Mutating a minibinder against a Vitis rotundifolia disease resistance protein

This site presents the edge of a β-strand, flanked by loops that mix greasy and polar side chains. A binder has to replace the water around that edge with hydrogen bonds of its own while fitting the uneven surface on either side. The target is a disease resistance protein from Vitis rotundifolia, possibly a single domain of it, and the binder has 70 residues.

Target: MNVEDKGKRGFISSSMVVSKFDNLHEVHIMSCSKLLKLTWLIYAPSLQLLAVSTCESMEEVIGDHDGAGRASVLEESSVLFSRLTTLQLEGLPKLKSICNWVLPFPSLTMMYVHSCESLTKLPFDSNTAKNSSKKIQAEQSWWEGLQWEDVTTKQSFSPFFMPSEYMDLYQVLGYGC

Starting binder: MKAKDFLDALFSSENITPEVFRKLAKQYGVTAEEIAEYQEENEAENLKKSRTLYAFELGDFIVQFFKDRN

The predicted pose of the binder on its target:
């Protein structure tokens, strides 16, 4: 599974068939100080909720694998996050990227981003804004520092922004509001 | 057995947080390895039935575990 994890065996390995995660809907990753990325999520096409908090070393959510794995990541990415409705990112100071290419996020309705100072670009274009009604709760200063693909994309996402200086922590427990 | 009782207690708590996780792990005397071994015994069932995955740090390890019910 994770290259930095020695306490878990056989469940999440690079050789596992993608269909083995077909029923996974919610993933909660909290306080994993050595965790760098969650690229294995490409094998969880039914994922509806992803909550990642207090992962001090995380640099990307979906990264690239070595060599041949890069092609597999791109092929599997056609359904990546296709059912994701809720994305919660909190306390990820080194997070630079959710993924390195634009994704449609057709089901995304709620996005919470707090204390993610290094995340300055989102995997969105103007088509992403048109797919679904969204709500993006985040600090004003973070929102103002975002680098957008173009002015059209920025304008398309502006109505979704809802300033919030603090994320309600009960969202991290899978509690729906 | 110990790992099962620990997980039952964790999933019965009002909040499933890293703090509660670590407190209960200490209380029940379970290690990251014991939790992982218990999860491996149920791996096939968890992969087919479980809808929720948690990953919290315990000591120097990241422990991944499934909630038993949807």
């Amino acid at each position: 599974m994770n290259v930095e994890d020695k306490g878990k065996r056989g469940f999440i390995s690079s050789s596992m068939v993608v269909s083995k995660f077909d029923n996974l809907h919610e993933v909660h990753i909290m306080s994993c100080s050595k965790l760098l990325k969650l690229t294995w999520l490409i094998y969880a096409p039914s994922l509806q909720l992803l909550a990642v908090s207090t992962c001090e070393s995380m640099e990307e959510v979906i990264g690239d694998h070595d060599g041949a794995g890069r092609a597999s990541v791109l092929e599997e990415s056609s359904v990546l996050f296709s059912r994701l409705t809720t994305l919660q990112l909190e306390g990820l100071p080194k997070l630079k990227s959710i993924c390195n290419w634009v994704l449609p996020f057709p089901s995304l309705t709620m996005m919470y981003v707090h204390s993610c100072e290094s995340l300055t670009k989102l995997p969105f274009d103007s088509n992403t804004a048109k797919n679904s009604s969204k709500k993006i709760q985040a600090e004003q200063s973070w929102w103002e520092g975002l680098q957008w693909e173009d002015v059209t994309t920025k304008q398309s996402f502006s109505p979704f922004f809802m300033p919030s200086e603090y994320m309600d922590l009960y969202q991290v427990l899978g509690y729906g509001c | 057995m110990k790992a099962k009782d620990f997980l039952d207690a964790l999933f019965s708590s009002e909040n499933i947080t890293p703090e509660v996780f670590r407190k209960l792990a200490k209380q029940y005397g379970v290690t990251a390895e014991e939790i992982a071994e218990y999860q491996e015994e149920n791996e096939a069932e968890n992969l087919k039935k479980s809808r929720t995955l948690y990953a919290f740090e315990l000591g120097d390890f990241i422990v991944q575990f499934f909630k038993d019910r949807n």

All structures here are computed, and each effect on binding is a judgment from a prediction model's scoring of the interface, with nothing measured. At the start, binder residues R51, L53 and A55 pair their backbone with the target's H25 to M30 stretch, and a second binder strand runs nearby. Each round mutates the parent, the best design so far.

1. F66Y scores level with the parent, which stays. On the binder's second strand, F66 only grazes target L24, and the tyrosine makes similarly light contact with target F21. The ring is preserved, and the added hydroxyl appears to bring neither benefit nor cost.

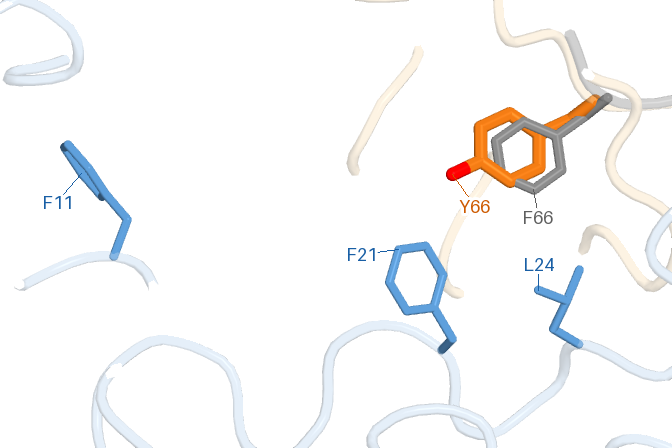
F66Y near target F11, F21 and L24, with the old side chain in gray, the new one in orange and target residues in blue. Here and below, any dashes link polar atoms that lie close in one sampled model; the text counts only contacts that most of the models share.

2. Q64W scores above the parent and replaces it. The glutamine, also on the second strand, merely brushes target N2, F11 and I12. Tryptophan settles against target F11, I29, L35 and W40. A broad indole ring probably covers this hydrophobic patch in a way that a slender polar amide cannot.

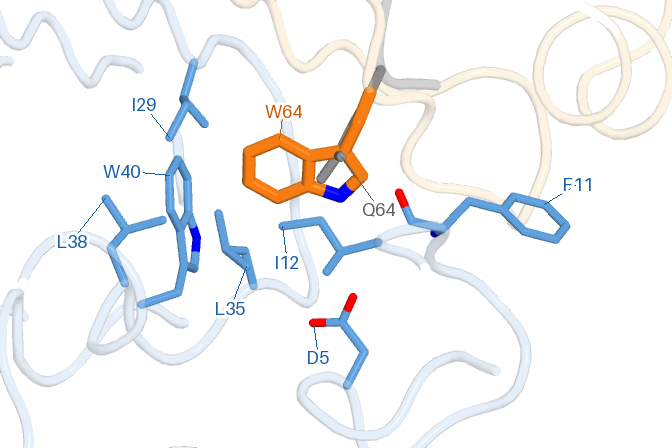
Q64W among target F11, I12, I29, L35 and W40.

3. E57P is more likely to bind, by the model, and is carried forward. At the end of the binder's first strand, glutamate hydrogen-bonds to target S33, including its backbone. Proline gives that up and rests against target S31. Elsewhere, binder K49 gains a backbone hydrogen bond to target N23, and binder P18 loses contact with S31. The proline ring may help by fixing the backbone where the strand ends, outweighing the lost polar bonds.

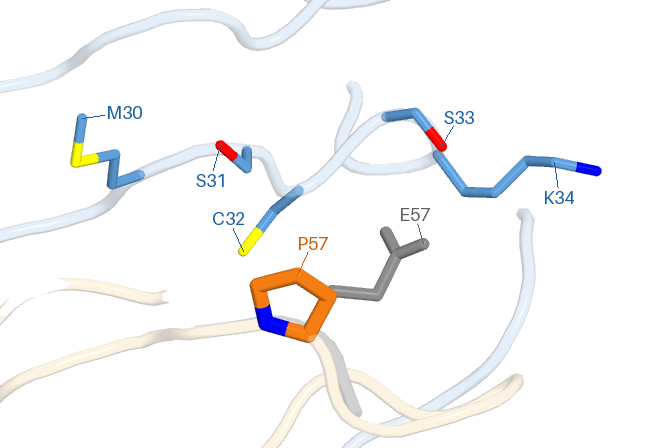
E57P beside target S31, C32 and S33.

4. P18I scores below the parent, now the Q64W+E57P design, and is dropped. Either side chain lies against target M30 from the binder's second helix, but with isoleucine the binder sits differently, and its R51 gains a hydrogen bond to target H25. The contacts do not explain the decline, though proline may help shape the helix.

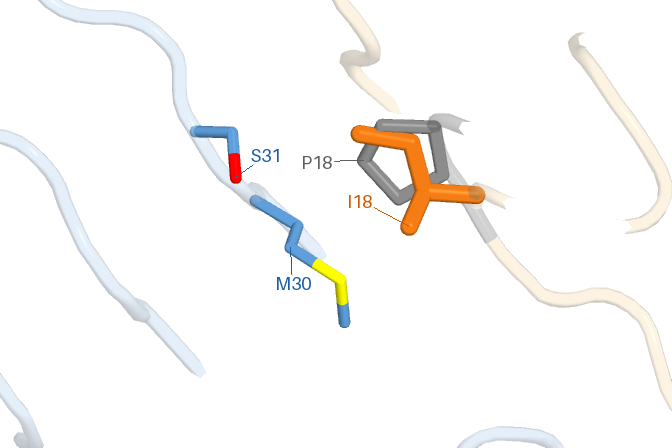
P18I next to target M30 and S31.

5. D60W+V63S falls far below the parent and is discarded. In the parent, binder loop residue D60 has no consistent partner on the target, and second-strand V63 just skims target G10. The model cannot place the variant with confidence, so there are no new contacts to interpret. A bulky ring in the loop or the loss of a strand-favoring valine could disturb the fold, but the two are not separated here.

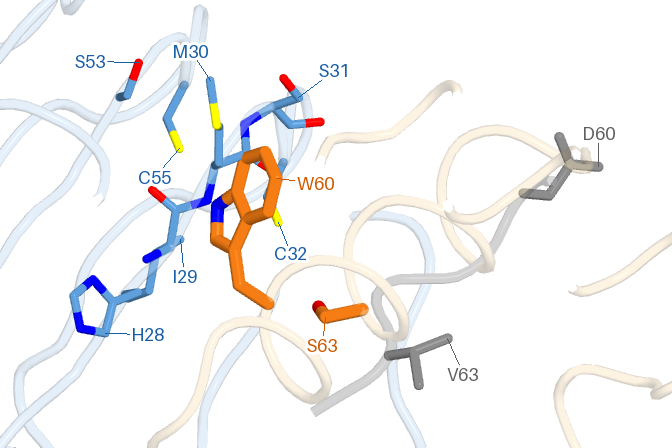
D60W+V63S laid onto the parent's pose, near target H28, I29, M30, S31 and C32.

6. K48R+I62P is less likely to bind, by the model, so the parent holds. In the binder's third helix, K48 lightly meets target N23, whereas R48 makes a backbone hydrogen bond to it, and binder K49 loses its own. On the second strand, I62 touches target C32 and pairs its backbone with target G10. Proline keeps the C32 contact but loses the pairing, plausibly because it has no amide hydrogen. This round alone cannot assign the loss to either mutation.

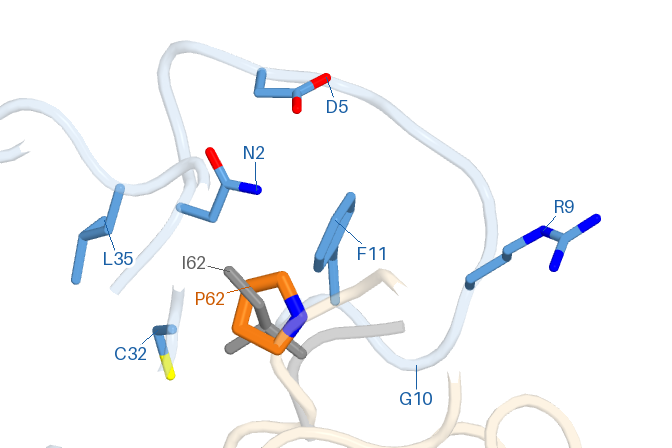
I62P near target G10, C32 and L35.

7. W64V scores below the parent, and tryptophan stays. In this comparison, the indole contacts target G10, I12, I29, L35 and W40, while valine reaches only G10 and F11. New contacts from binder L53 to target V27 and from binder F66 to target F21 do not make up the difference. Taken with the earlier glutamine, this suggests that the position needs size as well as hydrophobicity.

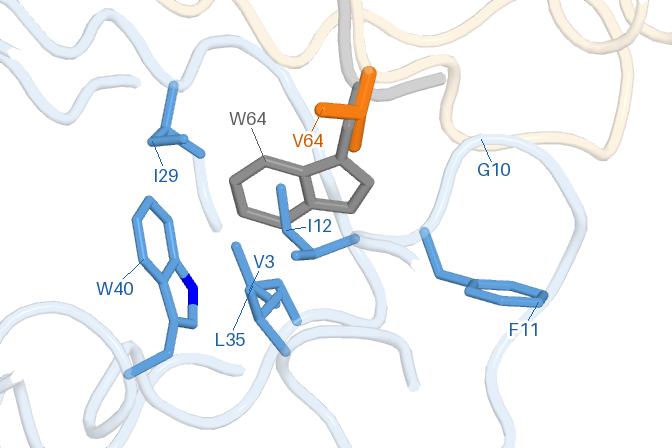
W64V with target G10, F11, I12, I29, L35 and W40.

8. With F66K, the design is far less likely to bind, by the model, and is set aside. Here the parent's F66 leans on target M16, while lysine finds no lasting contact. The binder moves, its L47 leaves target F21, and its K48 gains a hydrogen bond to target S19. Since tyrosine is tolerated, this nonpolar spot seems to suit an aromatic ring much better than a flexible, charged chain.

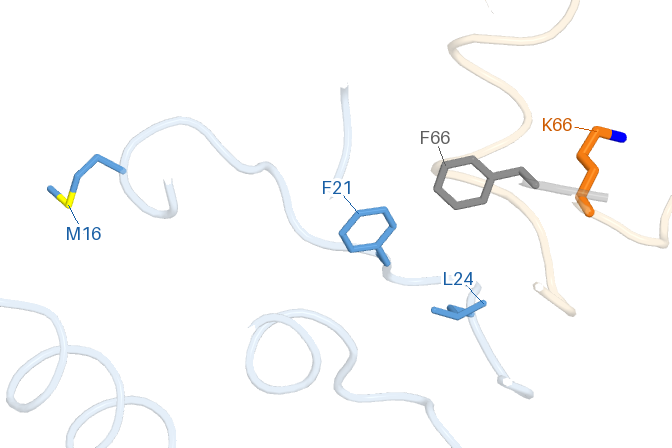
F66K near target M16, F21 and L24.

9. P57S lands below the parent, which keeps its proline. Serine trades the ring's contact with target S31 for a hydrogen bond to that residue's backbone, and the binder's placement changes. Glutamate and serine both form hydrogen bonds here and both trail proline, which suggests that shape or rigidity matters more.

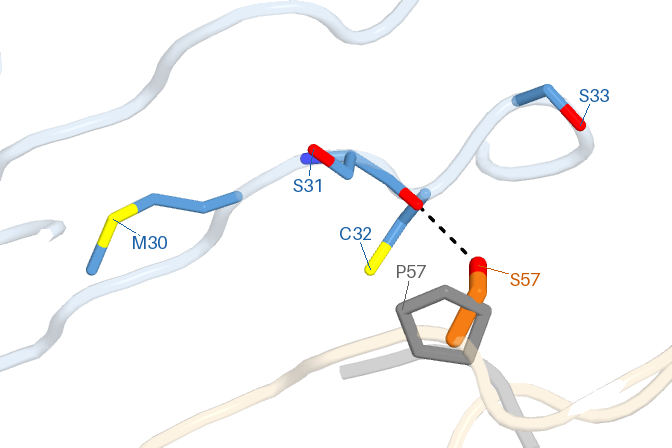
P57S beside target S31, C32 and S33.

10. I16G scores far below the parent and is not kept. Binder loop residue I16 has only a glancing contact with target L173, and glycine has no persistent one. Yet the binder repositions: its W64 loses target I29 and L35, and its L53 exchanges target L24 for V27. Such distant effects suggest that I16 supports the binder's own fold, which a flexible glycine may loosen.

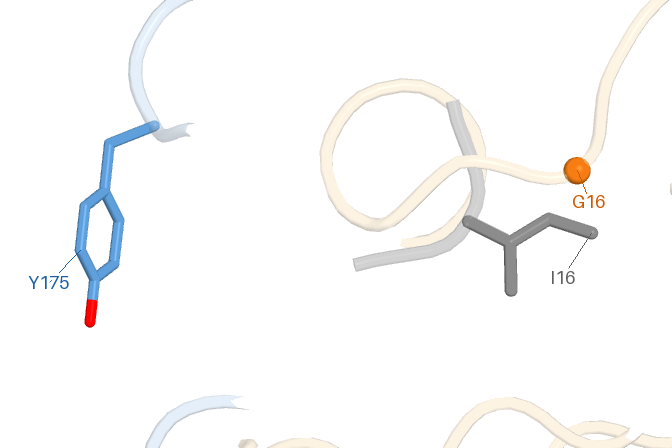
I16G near target Y175.

11. F56S leaves the design much less likely to bind, by the model, and the parent stands. From the binder's first strand, F56 presses against target M30. Serine only brushes M30 and C32, and the binder changes position. Methionine's sulfur and nonpolar chain suit an aromatic face, which a small hydroxyl side chain probably cannot replace.

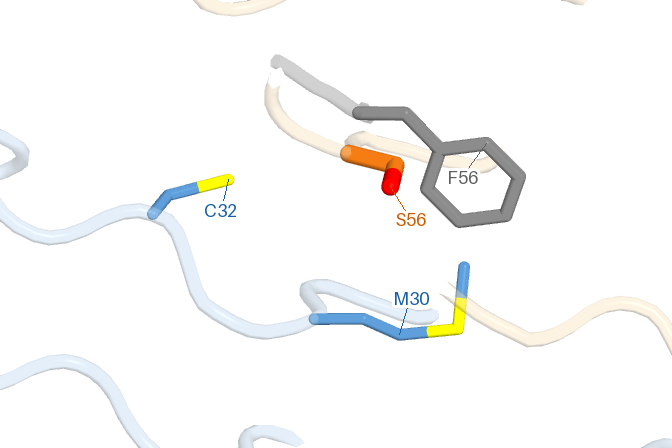
F56S with target M30 and C32.

12. P18F+F61V scores below the parent and is dropped. Binder F18 keeps the contact with target M30 and adds S31. On the second strand, F61 grazes target K8, while valine has no regular target partner. Either mutation could be responsible, although this is another design that declines on losing P18.

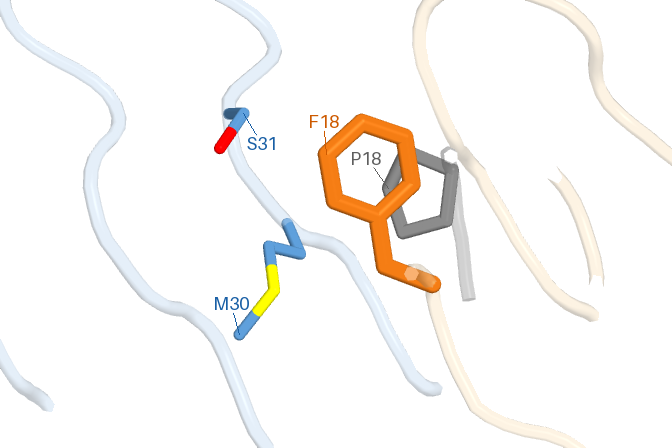
P18F next to target M30 and S31.

13. For I62R, the score falls far below the parent's, so isoleucine stays. Arginine reaches target E4, C32 and L35, but the backbone pairing with target G10 disappears. The binder also shifts, and its W64 loses target L35. A long, charged chain may crowd this largely nonpolar corner, and being close to acidic E4 does not compensate.

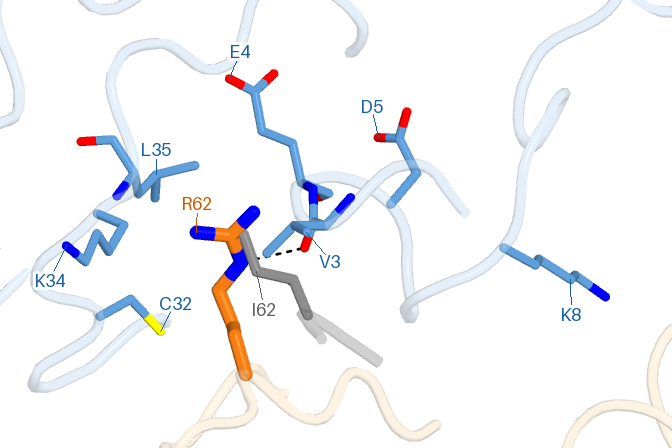
I62R among target E4, C32 and L35.

14. K48R scores about even with the parent and is not adopted. Arginine again turns a light touch on target N23 into a backbone hydrogen bond, and binder R51 gains a hydrogen bond to target H25, with no evident benefit. Because this charge-preserving swap is neutral alone, I62P is the likely cause of the decline in round 6.

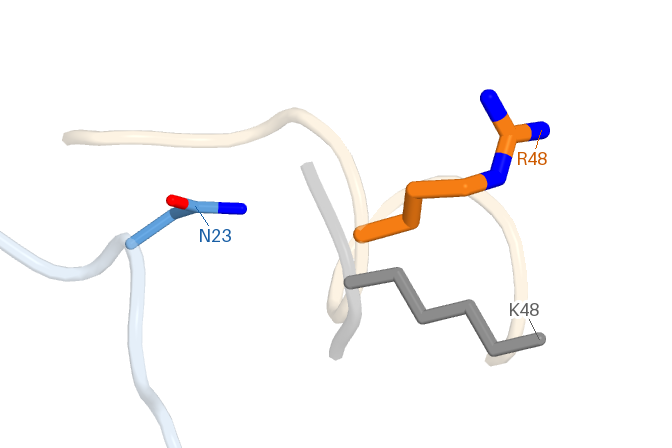
K48R beside target N23.

15. N46F+R51K scores above the parent and takes its place. Position 46, in the binder's third helix, makes no sustained target contact as either residue. In the loop before the first strand, K51 does what R51 did, pairing its backbone with target H25 and E26 and lying against H25. Binder K49 loses its backbone hydrogen bond to target N23. These contacts do not account for the gain, and neither mutation can be credited alone.

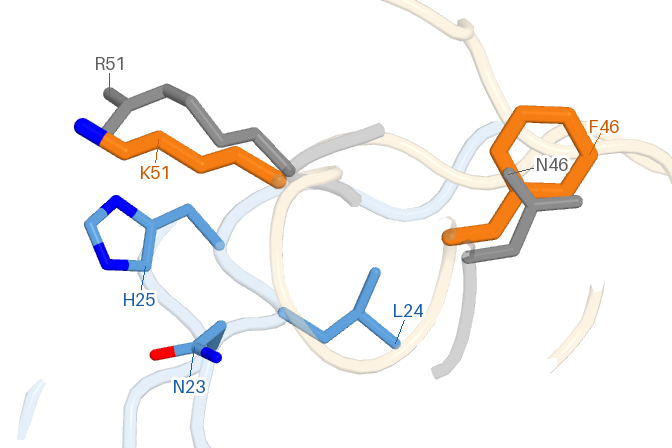
N46F+R51K with target N23, L24 and H25.

The best design overall carries N46F+R51K+E57P+Q64W. By the model, it is far more likely to bind than the starting design, and its interface is predicted with confidence.

Final binder: MKAKDFLDALFSSENITPEVFRKLAKQYGVTAEEIAEYQEENEAEFLKKSKTLYAFPLGDFIVWFFKDRN

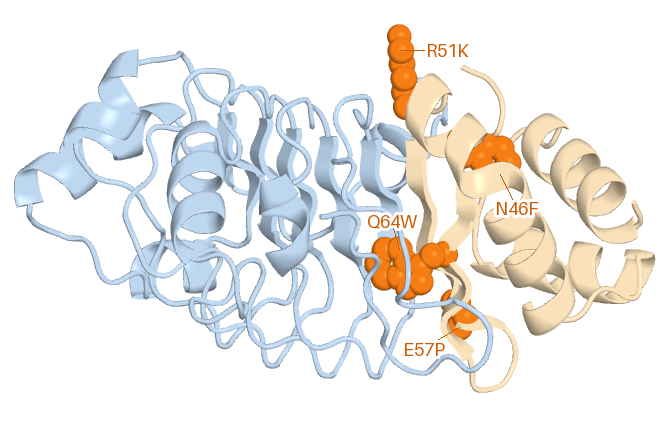
The whole final complex, with the target in pale blue, the binder in pale orange and side chains that differ from the start as orange spheres.

For this target, the predictions favor a binder whose backbone at positions 51, 53 and 55 pairs with target H25, E26, H28 and M30, with hydrophobic side chains around that seam. They favor a large aromatic at binder position 64 for the patch at target I12, I29, L35 and W40, phenylalanine at 56 against target M30, and phenylalanine or tyrosine at 66 near target F21. Isoleucine suits position 62 beside target C32 and L35, and proline suits 57 beside target S31. They also favor keeping binder I16 and P18, perhaps for the fold's sake, while position 48 accepts lysine or arginine. The changes they disfavor are shrinking 56 or 64, placing a positive charge at 62 or 66, putting proline at 62 or glycine at 16, and combining D60W with V63S.